Target, a Spo0A C-terminal domain-containing protein from Erysipelotrichales: MYYSCRRNNFMNENANINEDISALLDTLEIPHHTGYSYLHTALLIAHDQPRLLAACMENFYAAIAEQYKTSIYHVEEELKHTLTAMFLAGNFKKQQLILHTLHYKQPSLRDFVKMSLNYIQIKSRE

Starting nanobody: QVKLQQSGGGLVQPGGSLRLSCAASESIFRFVAMGWYRQAPGNQRELVATITSNGYLYYADSVKGRFTISRDNAKNTVYLQMNNLEPGDTAVYYCNLLLPTWNGERVHYWGQGTQVTVSS

Modelled complex:
Amino acid sequence: MYYSCRRNNFMNENANINEDISALLDTLEIPHHTGYSYLHTALLIAHDQPRLLAACMENFYAAIAEQYKTSIYHVEEELKHTLTAMFLAGNFKKQQLILHTLHYKQPSLRDFVKMSLNYIQIKSRE
Amino acid sequence: QVKLQQSGGGLVQPGGSLRLSCAASESIFRFVAMGWYRQAPGNQRELVATITSNGYLYYADSVKGRFTISRDNAKNTVYLQMNNLEPGDTAVYYCNLLLPTWNGERVHYWGQGTQVTVSS
């Protein structure tokens, strides 16, 4: 007999998003500290609620801060710090491929999230 | 060739302050970051603070809140203000300029180093 709807495209849309995010962050060589967890959560929130990226970034930081029971300031500081660490130490070729960065300009958090999710979406169609 | 000229440093008591300066010999239009590393005897050189070409700041956890990096674009100079110094801050401090290459690598240019010593 047929299996449930879980054999359909729904698995491709939702079931693998956490694994796809982790694979992307590891490809960008982001170290597994607090900032990694915040970035993973940022990508998941933006995937599920893309309107938060279009709005004021403070609301986006607030959603992460509530989940981790910390301040908006700490989340913003840690995310910016983690992206700067990636930019300084990471693989420039992978950053250019995934994020469309110039060699000398660090992406904003908004651009990082937007480009990362676009990359994940394109790869899931293949 | 780009040269990095450092100034500042010296001996200071715990709780004291120092300001380091680093001037590039020429204008640098396309760079990844400029900042400071340090190396204590027997240790690897470690990142202290940097400012990226578009103004993002990075600080090692050990210096956050005590050190401030800044850049004067007109003078091609970066500064490190070091406050509330601790014996653990004792090291040779190196100015660093990080440039991109077209093959996906980066090239570090280093200043001559300056000794900072924090002792009672």
């Amino acid at each position: 007999m047929y299996y449930s709807c879980r054999r359909n495209n729904f698995m491709n849309e939702n079931a693998n998003i956490n694994e796809d995010i982790s694979a992307l962050l590891d490809t960008l060589e982001i170290p597994h500290h607090t900032g990694y967890s915040y970035l993973h959560t940022a990508l998941l929130i933006a995937h599920d609620q893309p309107r938060l990226l279009a709005a004021c970034m403070e609301n986006f930081y607030a959603a992460i801060a509530e989940q981790y029971k910390t301040s908006i300031y700490h989340v913003e500081e840690e995310l910016k710090h983690t992206l700067t660490a990636m930019f300084l130490a990471g693989n420039f070729k992978k950053q250019q491929l995934i994020l469309h960065t110039l060699h000398y300009k660090q992406p904003s958090l908004r651009d990082f999230v937007k480009m990362s999710l676009n990359y994940i979406q394109i790869k899931s169609r293949e | 060739q780009v040269k990095l000229q450092q100034s500042g440093g010296g001996l200071v008591q715990p709780g004291g302050s120092l300001r380091l300066s680093c001037a590039a010999s020429e204008s640098i239009f396309r760079f990844v970051a400029m900042g400071w590393y340090r190396q204590a005897p027997g240790n690897q050189r470690e990142l202290v603070a940097t400012i990226t070409s578009n103004g993002y700041l990075y600080y090692a956890d050990s210096v956050k809140g005590r050190f401030t990096i800044s850049r004067d674009n007109a003078k091609n100079t970066v500064y490190l203000q070091m406050n509330n110094l601790e014996p653990g801050d004792t090291a040779v401090y190196y100015c660093n300029l990080l440039l991109p290459t077209w093959n996906g690598e980066r090239v570090h240019y280093w200043g001559q180093g300056t000794q900072v010593t924090v002792s009672s």

The site combines a helical face of the target, including K80, H81, T84, A85, F87, L88 and F92, with a loop running from H103 to Q106. The nanobody initially meets it mostly through CDR2 and CDR3. Numbering is sequential along each chain, without an antibody scheme, and every change is in the binder. All structures and binding outcomes here are computer predictions, not laboratory measurements. Each design is compared with the parent sequence, the best one up to that point.

## Design 1: two loops

What happens with S53R+L98I+P100L, spanning CDR2 and CDR3?

Result: Predicted binding is much weaker. In the parent, S53 hydrogen-bonds to the backbone of target Y104, L98 grazes target L88, and P100 rests against target H103. The variant cannot be placed reliably, and no single change can be blamed.

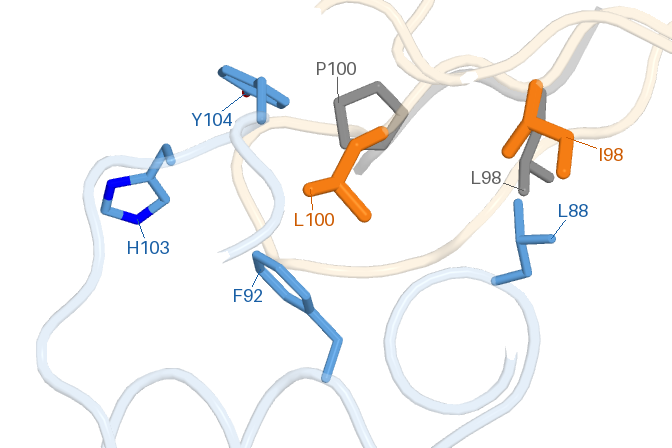
P100L and L98I near target L88, F92, H103 and Y104, with old side chains gray, new ones orange and target residues blue. In every panel, a dashed line is a polar contact in that particular model; the description keeps to bonds found in a majority of the models.

## Design 2: one hydroxyl

Does Y59F, which removes a hydroxyl in CDR2, matter?

Result: It is predicted to be harmless, with no real gain. Residue 59 hydrogen-bonds to target H81 through its backbone, which phenylalanine does equally well. The parent keeps its tyrosine.

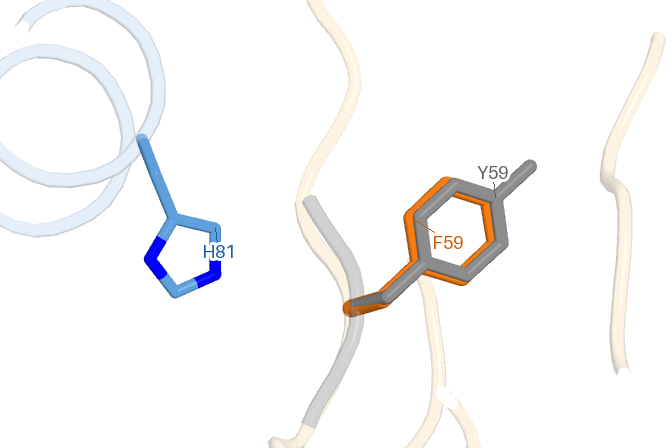
Y59F beside target H81.

## Design 3: the CDR3 proline

How does P100I fare?

Result: It comes out behind in the prediction. Proline lies against target H103, whereas isoleucine meets target F92. Binder V32 gains target Y104, but S53 loses its hydrogen bond and R106 loses its contact with F92. Proline's ring may hold the loop in a shape that suits these other contacts.

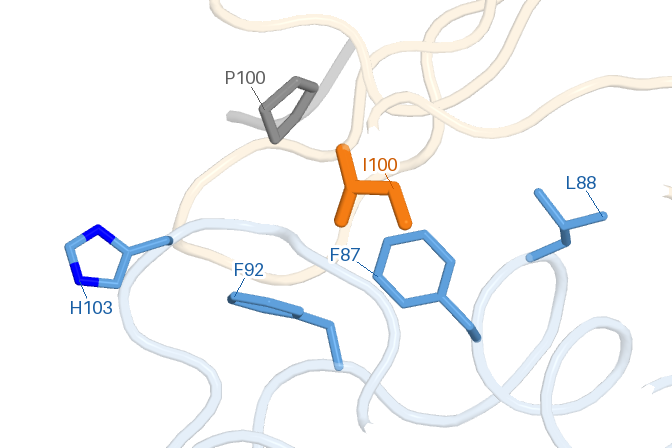
P100I with target F87, L88, F92 and H103.

## Design 4: a charge in CDR2

What does N54R do?

Result: The change is predicted to be severely damaging. N54 sits against target K105 and hydrogen-bonds to the backbone of target Q106. With arginine, no dependable binding geometry emerges. A long, positive side chain plausibly fits poorly beside a lysine.

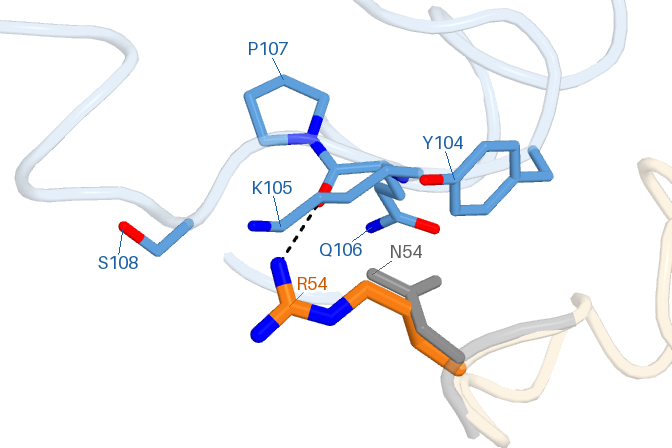
N54R by the target stretch from Y104 to S108.

## Design 5: ring to serine

What follows from Y58S in CDR2?

Result: This design falls far behind in the prediction. Y58 spreads across target H81, T84, A85 and L88, and the serine variant has no trustworthy placement. Serine is probably too small to cover that helical surface.

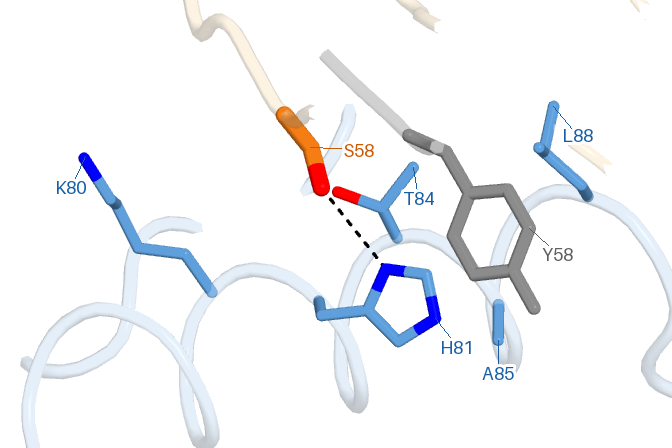
Y58S facing target K80, H81, T84, A85 and L88.

## Design 6: charge reversal

What is the effect of R106E in CDR3?

Result: Predicted binding is far weaker. Binder R106 hydrogen-bonds to the backbone of target F87 and L88 and leans on F92. The glutamate complex is too uncertain to read, but a carboxylate cannot donate hydrogen bonds to backbone carbonyls as arginine can.

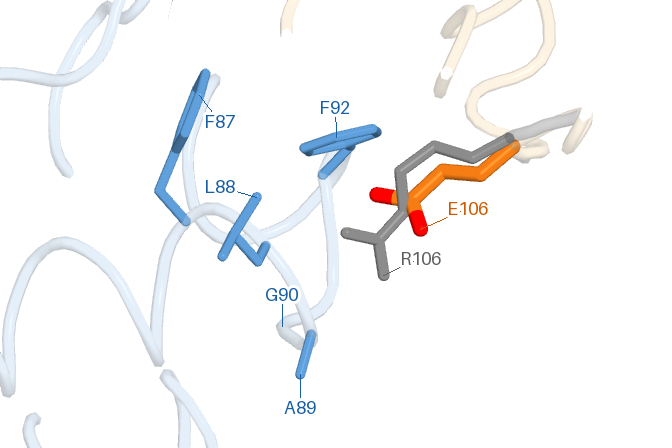
R106E, laid onto the parent's pose, with target F87, L88, A89, G90 and F92.

## Design 7: aspartate, tyrosine, lysine

How does N54D+L57Y+R106K compare?

Result: The combination is predicted to be harmful. D54 stays against target K105 but lacks asparagine's bond to target Q106. Residue 57 only brushes the helix, before and after. Binder K106 bonds to the backbone of target L88, A89 and G90, giving up F87 while staying against F92. Any of the three could account for the loss.

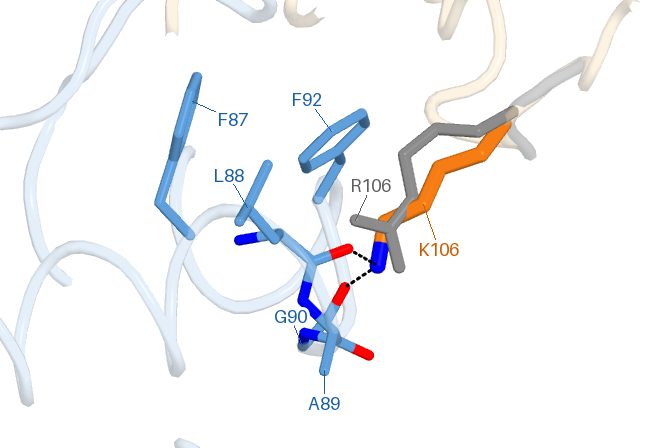
R106K with target F87, L88, A89, G90 and F92.

## Design 8: CDR1 and CDR2

What about F31L+A33I+S53R?

Result: It comes out far behind in the prediction. In the parent, F31 and A33 lightly touch target Y104 and L88, respectively, and S53 bonds to the Y104 backbone. The variant finds no convincing fit. Both designs containing S53R fare badly, possibly because target K105 is nearby, but neither isolates that change.

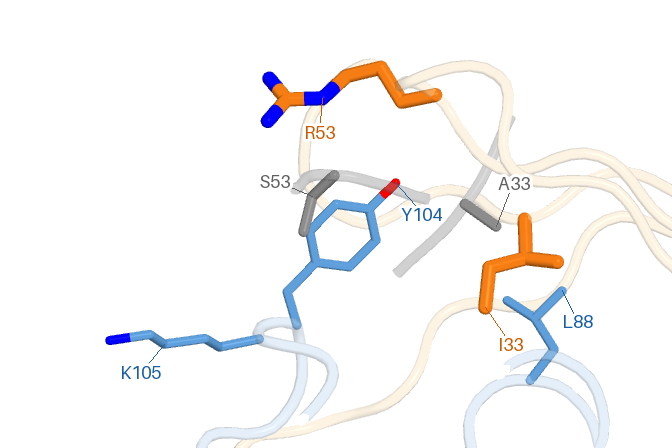
A33I and S53R near target L88, Y104 and K105.

## Design 9: hydroxyl to ethyl

What does T52I do in CDR2?

Result: It is predicted to be very harmful. T52 lies against target F87, and with isoleucine the binder's position becomes uncertain. A hydrophobic residue would seem to suit that neighbor, so the contacts do not explain the loss. Extra branched bulk near the backbone is one possibility.

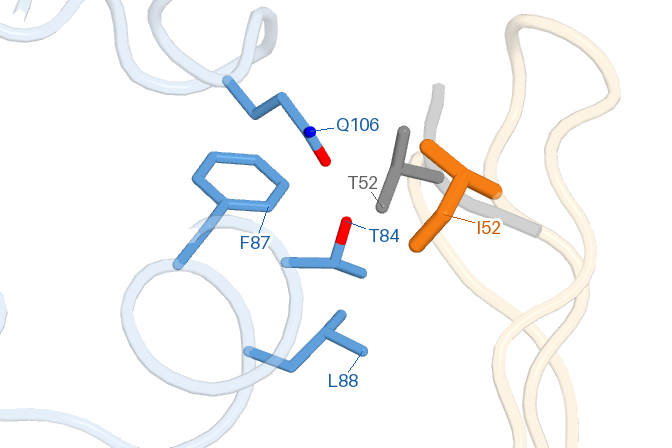
T52I with target T84, F87, L88 and Q106.

## Design 10: a neutral amide

How does R106Q compare with the parent?

Result: Predicted binding drops sharply. The glutamine still touches target F92 and bonds to the backbone of L88, with G90 replacing F87 as its other partner. Binder P100 gains F92, while R30 leaves target Y104. These shifts look modest for such a loss, suggesting that arginine's charge or reach matters.

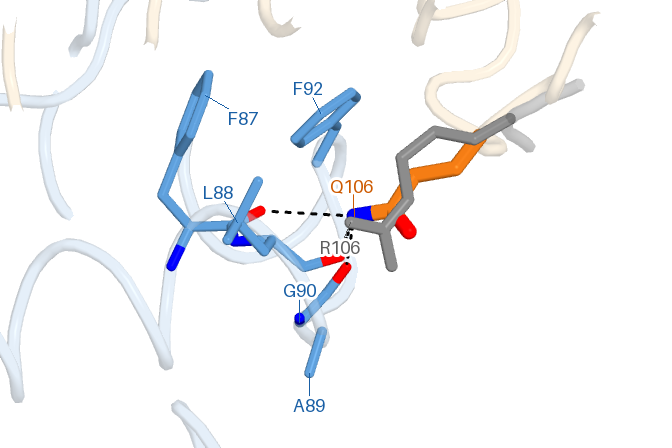
R106Q with target F87, L88, A89, G90 and F92.

## Design 11: methionine, leucine, aspartate

What comes of T52M+G104L+E105D, in CDR2 and CDR3?

Result: This design comes out ahead in the prediction and becomes the parent sequence. M52 keeps the contact with target F87, and its flexible, unbranched chain may fit where isoleucine does not. Binder residue 104, previously just skimming target F92 and K93, now makes a backbone hydrogen bond to Q96. D105 grazes target F92 and H103, where glutamate had no lasting contact.

Elsewhere, framework L47 gains target L88 and A89, and Y56 gains target K80. Binder R30, S53 and N54 loosen their hold on the target loop. The credit belongs to the three changes together.

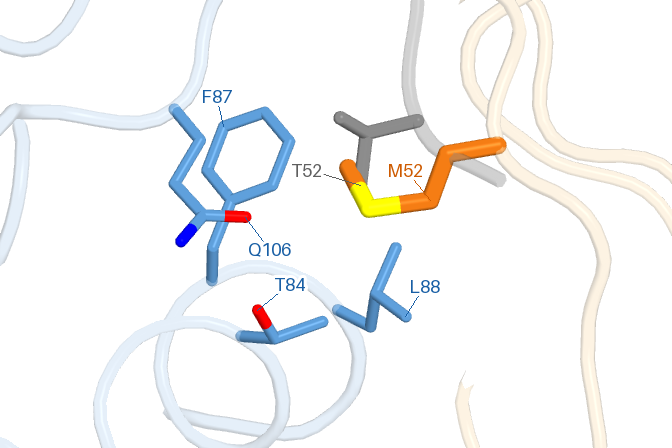
T52M with target T84, F87, L88 and Q106.

## Design 12: along CDR2

Where does T50M+Y56S+Y58M land?

Result: It lands far behind in the prediction. M50 retains threonine's contact with target L88, but S56 loses tyrosine's contacts with K80 and T84, and M58 keeps H81 and T84 without A85. Binder Y59 also loses its bond to H81. A new salt bridge from binder K64 to target E77 does not compensate. Removing both aromatic rings is a likely cause, though unproven.

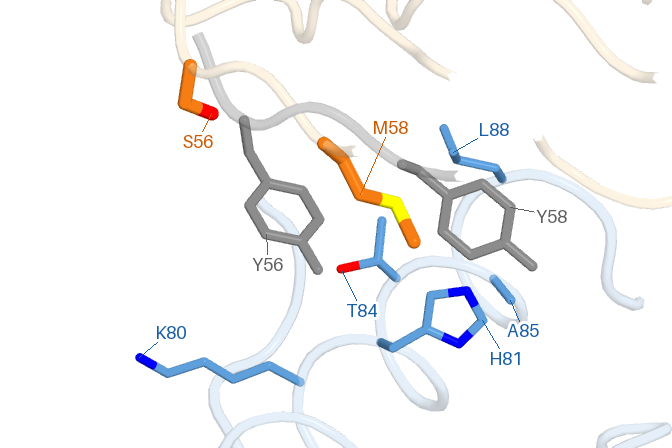
Y58M and Y56S with target K80, H81, T84, A85 and L88.

## Design 13: one larger, two smaller

What happens with Y58W+P100A+R106N?

Result: The set is predicted to be highly damaging, and the binder shifts on the target. W58 adds target L88 and hydrogen bonds to H81. However, A100 trades target H103 for Y104, and N106 keeps F92 while losing H103 and the bond to F87. Binder V32 also leaves F87. Added contacts at one position evidently need not improve the whole.

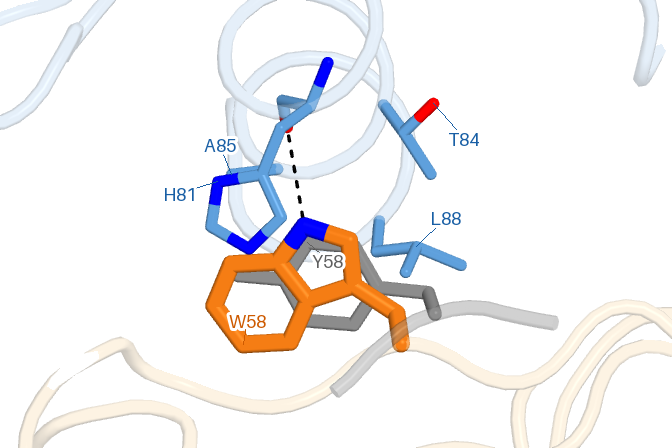
Y58W with target H81, T84, A85 and L88.

## Design 14: glutamine, glutamate, tyrosine

How does T50Q+Y56E+P100Y fare?

Result: Predicted binding is much weaker. The parent's T50 meets target L88, Y56 meets K80 and T84, and P100 meets H103. No credible arrangement is found for the variant. Glutamate might seem a match for target K80, but its own effect cannot be separated here.

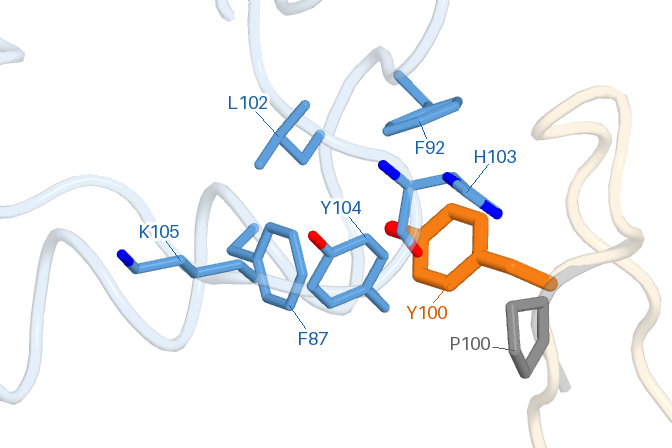
P100Y, laid onto the parent's pose, with target F87, F92 and L102 through K105.

## Design 15: amide to acid

What does N54D do by itself?

Result: It is predicted to be helpful and joins the parent sequence. N54 no longer has a stable contact in this background, while aspartate comes just within reach of target K80 and Q106. Attraction to the lysine may contribute. Binder M52 gains target T84 and L88, L47 loses A89, and a like-charge encounter between binder D61 and target E78 eases. Design 7 also contains N54D, but with other changes and a different parent.

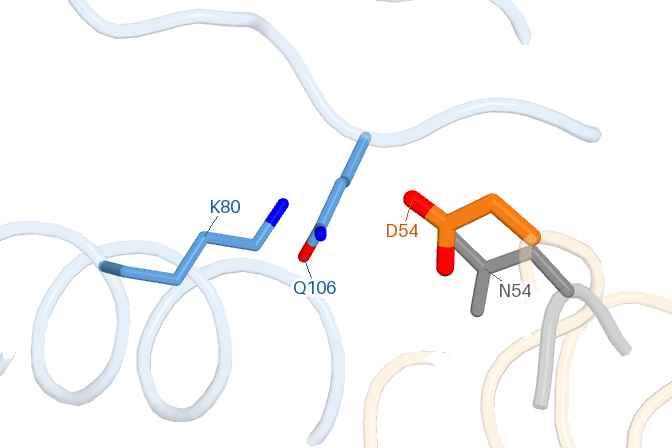
N54D near target K80 and Q106.

## Design 16: serine to ring

What is the effect of S53Y in CDR2?

Result: The change is predicted to be advantageous and is carried forward. S53 only grazes target Y104 in the parent. Tyrosine lies against target K105 and hydrogen-bonds to the backbone of Q106, much as N54 originally did. An uncharged ring probably suits the lysine's long hydrocarbon stem.

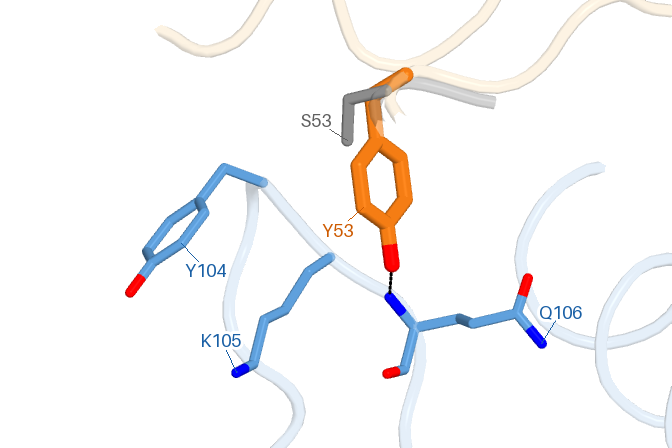
S53Y with target Y104, K105 and Q106.

## Design 17: asparagine, phenylalanine, threonine

What does Y59N+L98F+L104T bring?

Result: It comes out behind in the prediction. N59 preserves the backbone bond to target H81, and F98 meets target F87, where leucine only brushed L88. But T104 loses the backbone bond to target Q96, and binder P100 and R106 both leave target H103. A less settled CDR3 may explain the loss.

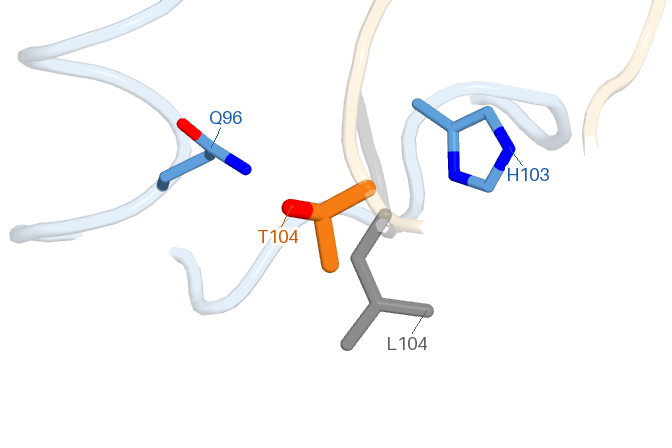
L104T near target Q96 and H103.

## Design 18: ring to leucine

What follows from Y58L?

Result: Predicted binding is far weaker. Leucine touches the same target residues, H81, T84 and A85, yet neighboring Y59 loses its backbone bond to H81. Binder R106 gains packing against target F87, without making up the loss. Tyrosine's flat ring may seat CDR2 in a way leucine cannot.

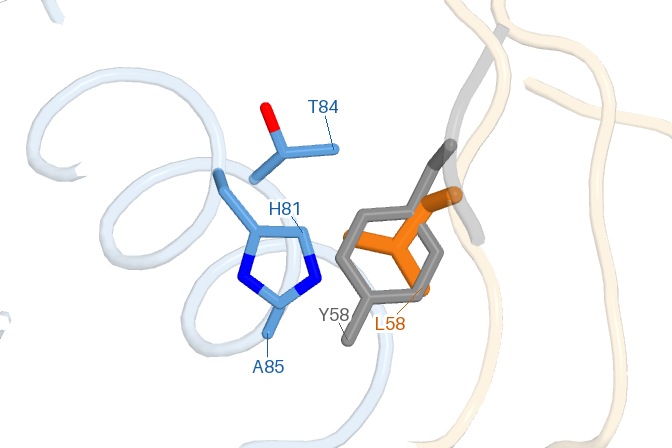
Y58L with target H81, T84 and A85.

## What the target favors

The best sequence is design 16, carrying T52M+S53Y+N54D+G104L+E105D: QVKLQQSGGGLVQPGGSLRLSCAASESIFRFVAMGWYRQAPGNQRELVATIMYDGYLYYADSVKGRFTISRDNAKNTVYLQMNNLEPGDTAVYYCNLLLPTWNLDRVHYWGQGTQVTVSS

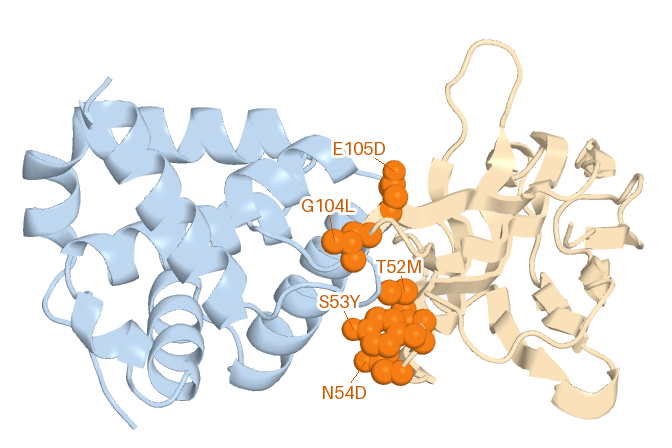
The whole final complex, target pale blue and binder pale orange, with side chains that differ from the start as orange spheres.

This design is far ahead of the start in the prediction, with a confidently modelled interface. In it, binder D54 forms a salt bridge with target K80, although binder D61 again sits near the like-charged target E78.

On the helical face, the predictions favor tyrosine at binder 58 over target H81, T84 and A85, supported by Y56 against K80 and T84. They favor flexible methionine at 52 against target T84, F87 and L88, though it enters only in combination. Binder V32, L47 and T50 help cover F87 and L88. Near the target's lysines, the preferred pair is tyrosine at 53 and aspartate at 54.

In CDR3, the predictions favor proline at 100 against target H103, and arginine at 106 reaching the F87 backbone and F92. Binder residues 59, 101 and 104 bond through their backbones, and 59 tolerates phenylalanine.

The predictions argue against serine or leucine at 58, isoleucine at 52 or 100, arginine at 54, and glutamate or glutamine at 106. Arginine at 53 is also suspect, but only from combined changes.